Nanobody variants against a carboxylate–amine ligase

A glutamate in a loop of the target, a carboxylate–amine ligase, stands out at this site: the starting nanobody surrounds it with lysine, arginine, tyrosine and leucine side chains. Beside it lie a strand surface bearing tyrosine and a helix rich in charged residues. Nothing here has been assayed, and all structures and effects on binding are computed predictions.

Target sequence: MKYKLFRSPGDLDKAVRKHELVAVETGKNIDDVADALIRAVRDDLAEMPEYAHCETAAYAPEPVQEHRRVRRYQYEMMGVVYPQYAEKNILIDYGVIEEAE

Starting binder: QVQLVESGGGSVQAGGSLRLSCAASGSISSIFLYGWYRQAPGKQRELVAAIDRVGYTNYADFVKGRFTISRDNAKNTVYLQMNSLKPEDTAVYYCKARELLNRRGGETYEYWGQGTQVTVSS

The predicted pose of the binder on its target:
């Protein structure tokens, strides 16, 4: 199985117009690639200079359930930025497309 | 319900090394991120290094190359190996753990240790 990780449009600056392919992981199932996808989200957050001094995290993939799948995602992930002196965390949405190979 | 106990602080001369330990106990299954912070007199507390559940690390620019964060999952202990210490590294060092409360909202709870003093003399 091939798993394509996309940064989804959302809380990102309007200059980021469309989702972007961030990583491709290959594995047996979603659990087999979960740690690699978490690392890929963490890497994507680390490349955002506006958050360079912040603690960050990424959560494990969750199945897309009741919502219609935007761009045919099978899983969703969230990156979180924890600003040291701000009251709100910053949430960055990611989508995962599962493809048979 | 999570307790963090730091150890390994002390006094060293410039160029020396120290290894800080943070032992975590209690209801730690929901802890997904550990970090080391420091606060020097007259300065704000600042991130030194963090490590997540999968071993992903990040470091503040000022410590890159000199300090290494690591963890031992069997002992529920996080380490900060501090090499090539400088007088500017003199501070109280704090261990922090972040517990996930709500995946959808990104809400977390923070636990802090009491801190351990590191003093680097020239």
């Amino acid at each position: 199985m091939k798993y394509k990780l996309f940064r989804s449009p959302g809380d990102l600056d309007k200059a980021v117009r469309k989702h972007e392919l961030v990583a491709v992981e290959t594995g047996k199932n979603i659990d087999d690639v979960a740690d690699a996808l978490i690392r890929a989200v963490r890497d994507d957050l680390a490349e955002m200079p506006e958050y360079a001094h912040c603690e960050t995290a990424a959560y494990a993939p969750e199945p897309v359930q009741e919502h219609r799948r935007v761009r045919r995602y099978q899983y969703e992930m969230m990156g979180v930025v924890y600003p040291q002196y701000a009251e709100k965390n910053i949430l960055i949405d990611y989508g995962v497309i599962e493809e048979a190979e | 319900q999570v307790q963090l106990v730091e150890s390994g602080g002390g006094s060293v001369q410039a160029g020396g090394s120290l290894r800080l330990s943070c032992a975590a106990s209690g209801s730690i299954s929901s802890i997904f991120l550990y970090g080391w912070y420091r606060q020097a007199p007259g300065k704000q507390r600042e991130l030194v290094a963090a490590i997540d559940r999968v071993g992903y690390t990040n470091y503040a620019d000022f410590v890159k190359g000199r300090f290494t964060i690591s963890r031992d999952n069997a002992k529920n202990t996080v380490y900060l190996q501090m090499n090539s210490l400088k007088p500017e590294d003199t501070a109280v060092y704090y261990c922090k753990a972040r517990e996930l409360l709500n995946r959808r909202g990104g809400e977390t709870y923070e636990y802090w240790g009491q801190g351990t003093q590191v003093t680097v003399s020239s």

Numbering runs sequentially along each chain, with no antibody scheme. The glutamate is target E55. The binder's CDR2 loop faces the helix around target R42, while CDR1 and CDR3 reach target Y59 and Y82. Each variant is built on the best design so far, the incumbent, and compared with it.

1. If you tried D to Q at position 52 in the binder's CDR2, what would you expect for binding? Result: a predicted decline, and the incumbent stays. Binder D52 forms a salt bridge with target R42, whereas the variant cannot be placed reliably. Glutamine is longer and neutral, so the missing charge pair is a plausible cause.

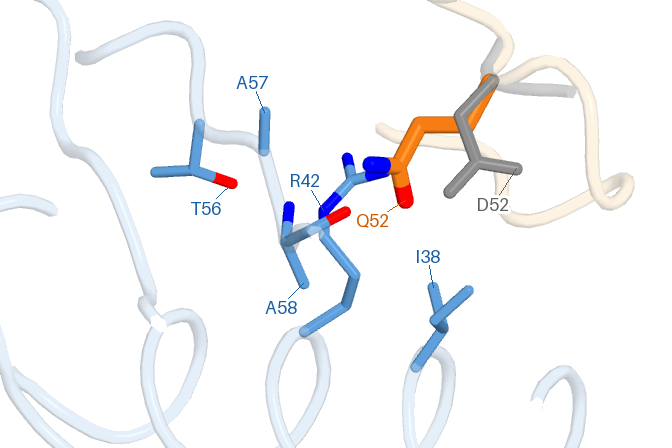
D to Q at position 52, overlaid on the earlier pose near target I38, R42 and T56, with the old side chain gray, the new one orange and target residues blue. Each close-up shows one of several predicted models, with close polar atoms joined by dashes; the text follows the consensus of the predictions, so the two can differ.

2. Is predicted binding gained or reduced with G to S at position 55 in CDR2 and G to V at position 106 in CDR3? Result: gained, and both replacements carry forward. Binder residue 55 has no consistent partner in either form. Binder V106 keeps the glycine's backbone hydrogen bond to target N89 and adds contact with target Y59, V80 and L91. Covering this hydrophobic patch probably helps, although neither replacement is tested alone.

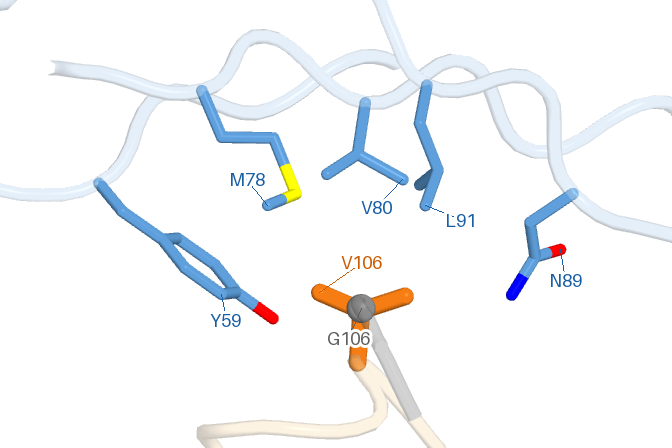
G to V at position 106, with target Y59, V80, N89 and L91.

3. Say we engineer G to S at position 105 and T to V at position 108, both in CDR3. Gain, loss, or no real change in binding? Result: a large predicted loss, so neither is kept. In the incumbent, binder G105 has no regular partner and T108 rests against target Y82. The variant has no trustworthy placement, and this pair alone cannot tell us which replacement is responsible.

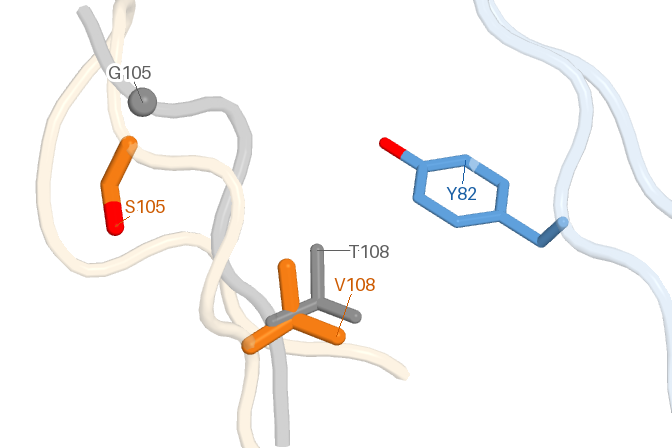
T to V at position 108 and G to S at position 105, overlaid on the earlier pose beside target Y82.

4. What would you anticipate for binding from T to V at position 108 alone? Result: a steep predicted decline, and threonine stays. The contact with target Y82 again gives way to an uncertain pose, so this replacement is enough to cause a loss. Valine has nearly threonine's shape but a methyl in place of its hydroxyl. That hydroxyl may support the loop or favor water, though the contacts do not settle it.

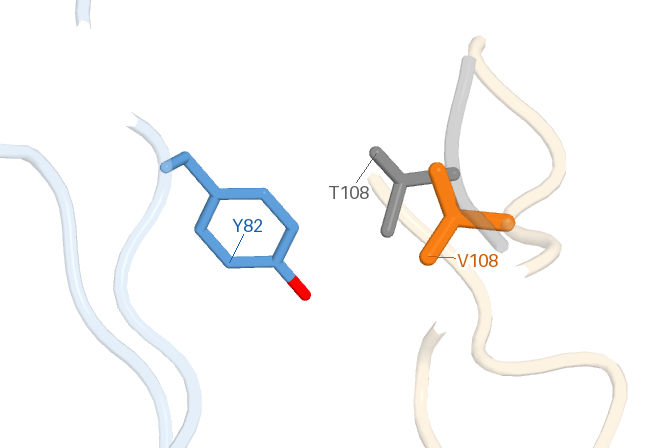
T to V at position 108, with target Y82.

5. Is binding gained or reduced with G to T at position 35 in CDR1? Result: gained, by prediction, and this variant becomes the incumbent. Binder G35 only grazes target E55, while threonine sits against it and forms a hydrogen bond. A small hydroxyl side chain seems to fill a gap and satisfy the carboxylate, even though binder E110 now lies near that same negative charge.

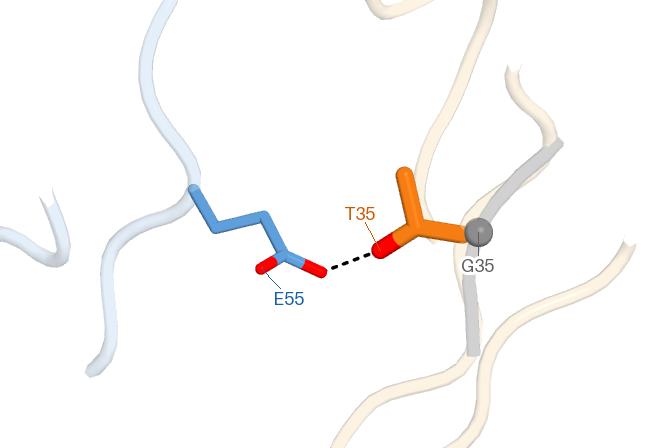
G to T at position 35, with target E55.

6. Suppose we put R to H at position 98 into CDR3. Gain, loss, or no real change? Result: a large loss in predicted binding, so arginine remains. Binder R98 makes a salt bridge with target E55 and leans on target Y82, and with histidine the model finds no dependable pose. Shorter and mostly neutral, histidine probably cannot do both jobs.

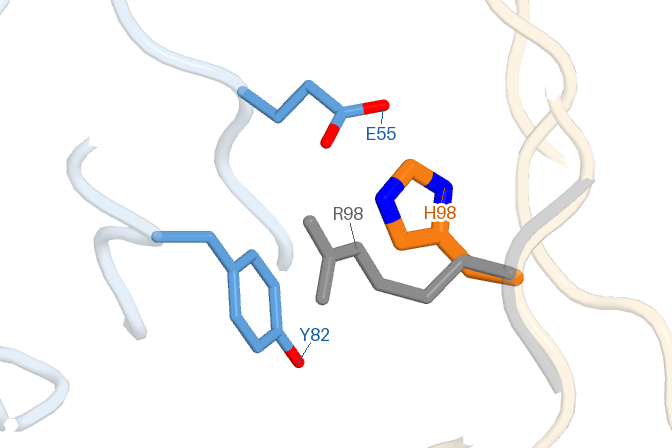
R to H at position 98, overlaid on the earlier pose with target E55 and Y82.

7. If you tried R to V at position 98 and L to W at position 100 in CDR3, how would binding fare? Result: a sharp predicted decline, and both are dropped. Valine cannot reproduce the salt bridge from binder R98 to target E55, and tryptophan puts a bulky ring where binder L100 meets target Y59. The pose is unresolved. The missing arginine fits the previous result, but tryptophan's share is unknown.

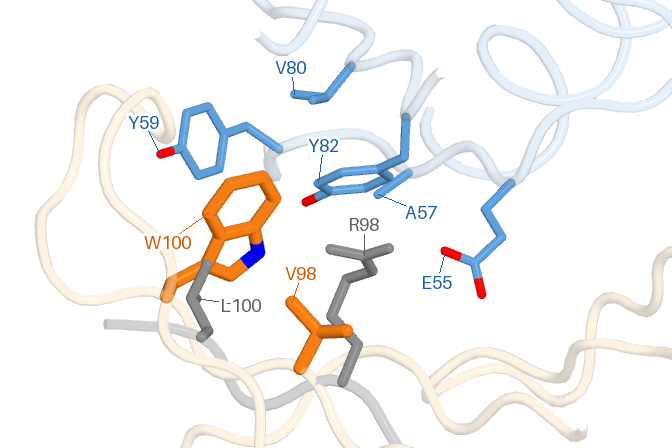
R to V at position 98 and L to W at position 100, with target E55, Y59 and Y82.

8. Is binding gained or reduced with F to I at position 32 in CDR1 and L to P at position 100 in CDR3? Result: a predicted gain, and both join the incumbent. Binder F32 lies against target A57 and Y82, whereas isoleucine only brushes these and Y59. Proline keeps leucine's contact with target Y59. Elsewhere, binder K96 settles against target E55, binder R104 against target E62, and binder E110 moves away from E55. Proline may stiffen the loop usefully, but the two effects cannot be separated.

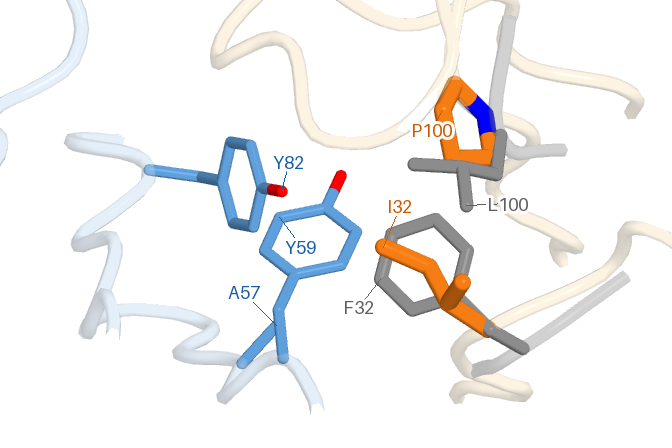
F to I at position 32 and L to P at position 100, with target A57, Y59 and Y82.

9. Say we engineer D to Q at position 52 into this incumbent. Gain, loss, or no real change in binding? Result: a large predicted loss, and aspartate stays. The salt bridge to target R42 is given up, and the binder's placement is again doubtful. The replacements accumulated elsewhere apparently do not compensate for it.

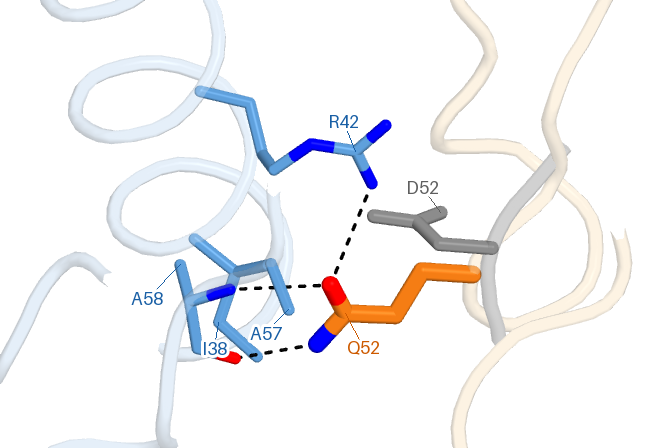
D to Q at position 52, with target I38, R42, A57 and A58.

10. What would you anticipate from Y to F at position 56 and N to M at position 58 in CDR2? Result: a decline in predicted binding, so neither is kept. Phenylalanine still lies along target R39, R42 and D43, but lacks tyrosine's hydrogen bonds to D43 and the R42 backbone. Methionine trades asparagine's hydrogen bond to target R42 for glancing contacts. Binder R104 also loses its salt bridge to target E62. Taken together, the pair suggests that this charged helix prefers polar partners.

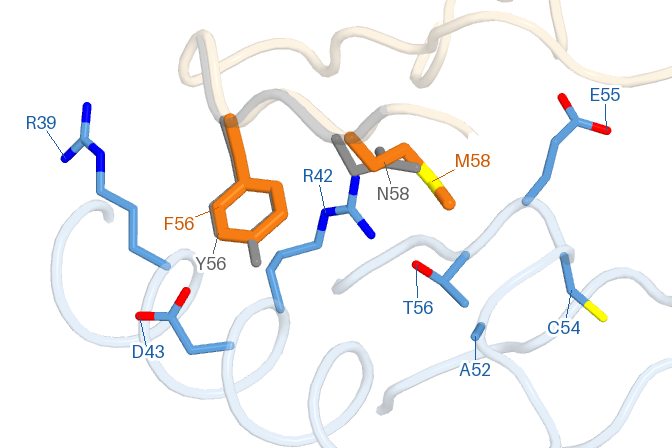
Y to F at position 56 and N to M at position 58, with target R39, R42, D43 and E55.

11. Is binding gained or reduced with V to M at position 54 in CDR2? Result: neither, as the prediction is essentially unchanged, and the incumbent stays. Both side chains lie against target D35, I38 and R39, and both residues keep a backbone hydrogen bond to R39. Some CDR3 contacts shift, but this spot appears to accept either hydrophobic side chain.

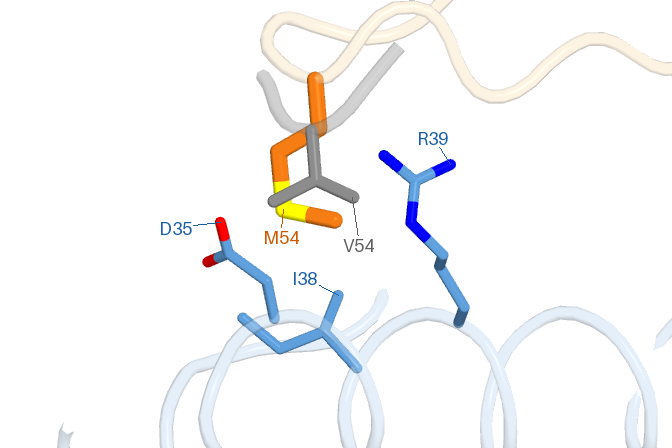
V to M at position 54, with target D35, I38 and R39.

12. Suppose we introduce I to K at position 32 in CDR1 and G to I at position 105 in CDR3. Gain, loss, or no real change? Result: a large loss in predicted binding, and both are discarded. Binder I32 lightly touches target A57, Y59 and Y82, and the G105 backbone hydrogen-bonds to Y59; neither new residue holds a lasting contact. Hydrogen bonds from binder Y37 to target E55 and binder N58 to target R42 also disappear. Either a charge beside the aromatic patch or a bulky branch in the loop could be responsible.

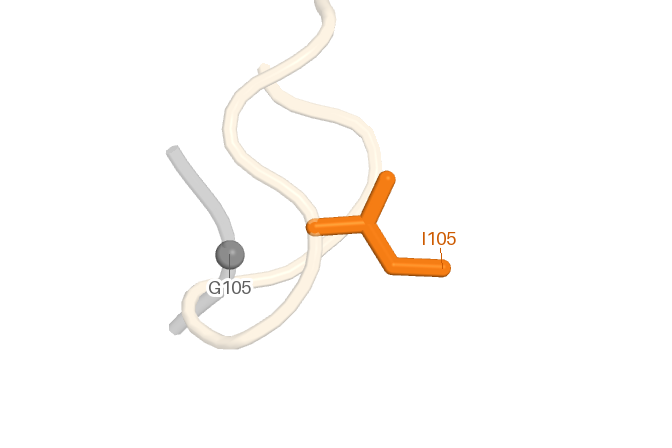
G to I at position 105, with no target residue near enough to be drawn.

13. If you tried N to Y at position 58 in CDR2 and R to F at position 104 in CDR3, what would you expect for binding? Result: a predicted decline, and the incumbent stays. Tyrosine hydrogen-bonds to the backbone of target A52 in place of asparagine's bond to target R42. Phenylalanine touches target Y59, E62 and M78, but lacks arginine's salt bridge to E62 and hydrogen bond to the target A60 backbone. The new contacts seem not to repay the polar ones lost, though the cost cannot be divided between the replacements.

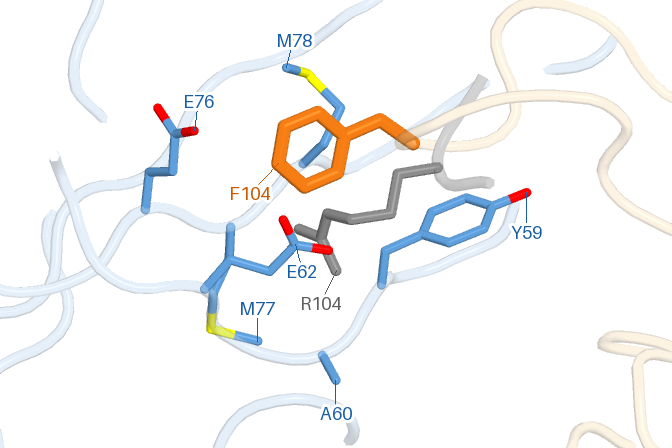
R to F at position 104, with target Y59, A60, E62 and M78.

14. Is predicted binding gained or reduced with L to P at position 33 in CDR1 and R to G at position 104 in CDR3? Result: greatly reduced, so neither carries forward. Binder L33 sits against target E55, which proline scarcely reaches, and binder T35, Y37 and K96 loosen around E55 too. Glycine gives up arginine's bonds to target E62 and A60 and only skims target Y59, M78 and V80. Two regions weaken together, and either may account for the loss.

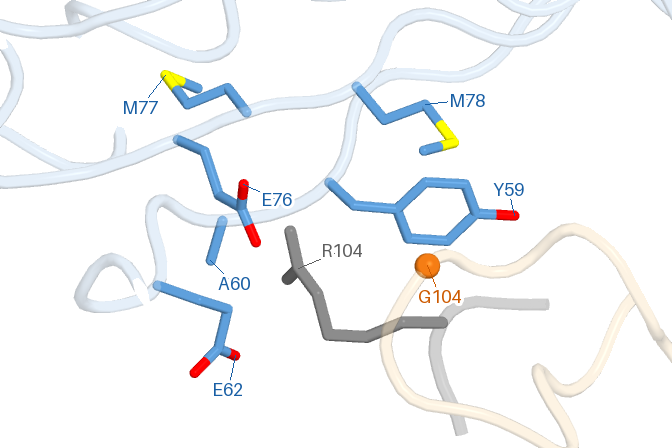
R to G at position 104, with target Y59, A60, E62 and M78.

15. Say we engineer L to K at position 33 alone. Gain, loss, or no real change in binding? Result: a large predicted loss, and leucine remains. Leucine's contact with target E55 is lost, and lysine forms no salt bridge there. It instead hydrogen-bonds to the backbone of target T56 and approaches the positive target R42. Repulsion may add to the cost, but proline and lysine share the loss of a snug fit against E55.

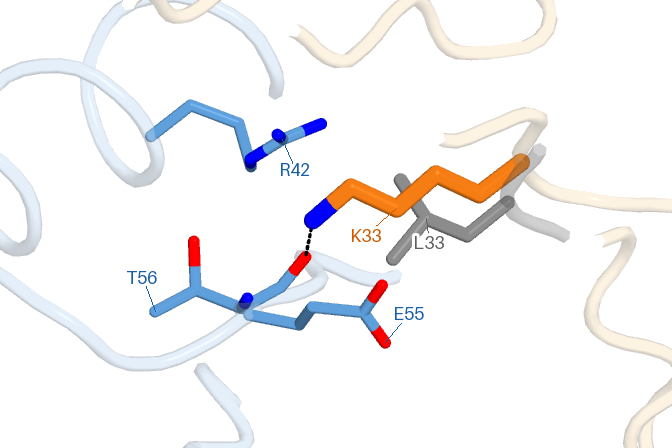
L to K at position 33, with target R42, E55 and T56.

16. What would you anticipate for binding from D to T at position 52 in CDR2? Result: a steep predicted decline, so aspartate is retained. Without the salt bridge to target R42, no convincing pose emerges. Short threonine and longer glutamine both fare poorly, which points to the negative charge as the feature that matters.

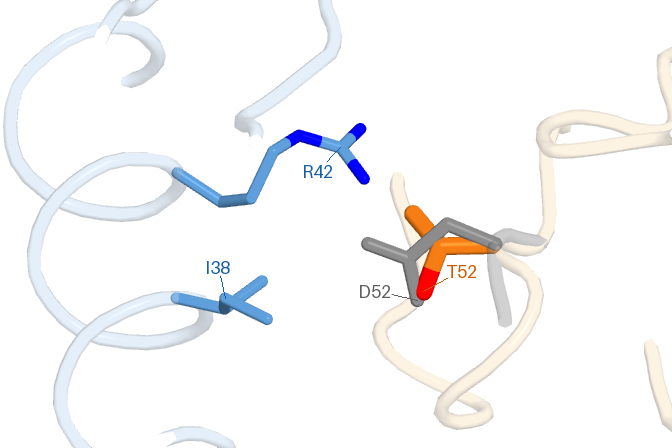
D to T at position 52, overlaid on the earlier pose with target I38 and R42.

17. Is binding gained or reduced with G to S at position 105 alone, in CDR3? Result: gained, in the prediction, and this variant becomes the incumbent. Serine keeps glycine's backbone hydrogen bond to target Y59 and adds no contact of its own. Binder I32 draws closer to target Y59 and binder R98 to target E55, while binder R104 eases off target E62. The benefit may come indirectly through loop shape. It also fits the idea that valine at position 108 caused the loss in variant 3, although the background now differs.

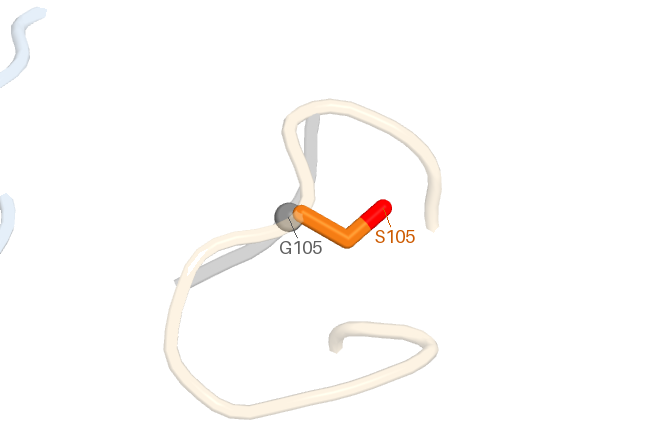
G to S at position 105, with no target residue close enough to appear.

18. Suppose we put R to P at position 98 into CDR3. Gain, loss, or no real change? Result: a large loss in predicted binding, and the incumbent stays. Proline still touches target Y82 but loses arginine's salt bridge and close fit with target E55. The backbone bond from binder S105 to target Y59 goes too. Histidine, valine and proline all lack arginine's long, positive side chain, which is the likely common cause.

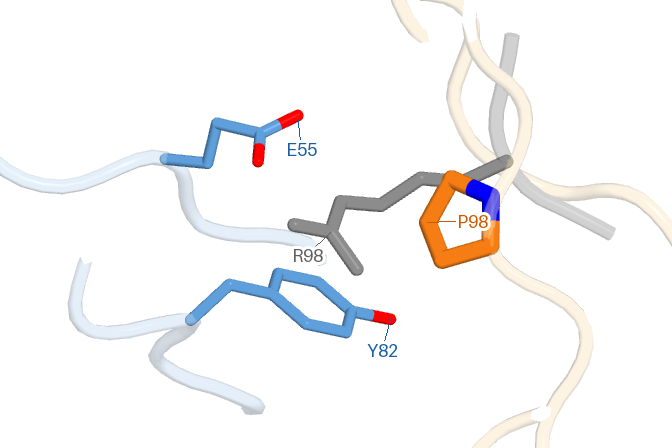
R to P at position 98, with target E55 and Y82.

The best design is variant 17, whose interface is modelled with confidence and whose predicted binding is far better than the start's. It carries I32, T35, S55, P100, S105 and V106.

Final binder: QVQLVESGGGSVQAGGSLRLSCAASGSISSIILYTWYRQAPGKQRELVAAIDRVSYTNYADFVKGRFTISRDNAKNTVYLQMNSLKPEDTAVYYCKAREPLNRRSVETYEYWGQGTQVTVSS

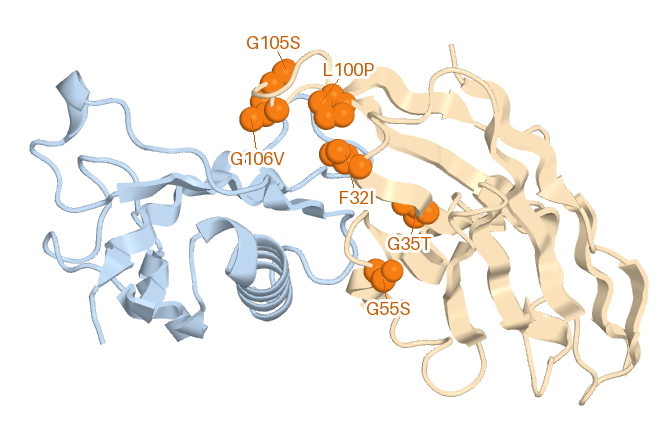
The whole final complex, with the target pale blue, the binder pale orange and side chains that differ from the start as orange spheres.

What does this target want from a binder? Around target E55, the predictions favor positive charge from binder K96 and R98, hydroxyls from T35 and Y37, and leucine at position 33. At the target's helix they favor a negative D52 opposite R42, hydrogen-bonding side chains at binder positions 56 and 58, and valine or methionine at 54.

Along the target's strands, they favor compact hydrophobic residues: binder I32 and P100 against Y59, and V106 against V80 and L91, although each arrives as part of a pair. They also favor serine at binder position 105 and threonine at 108, the latter beside target Y82. Binder R103 and R104 finish in salt bridges with target E62 and E76, respectively.

The predictions argue against neutralizing binder position 52 or 98, placing lysine at 33, or replacing threonine with valine at 108. Less directly, they discourage trading the polar side chains at 56, 58 and 104 for ones that cannot keep the same bonds.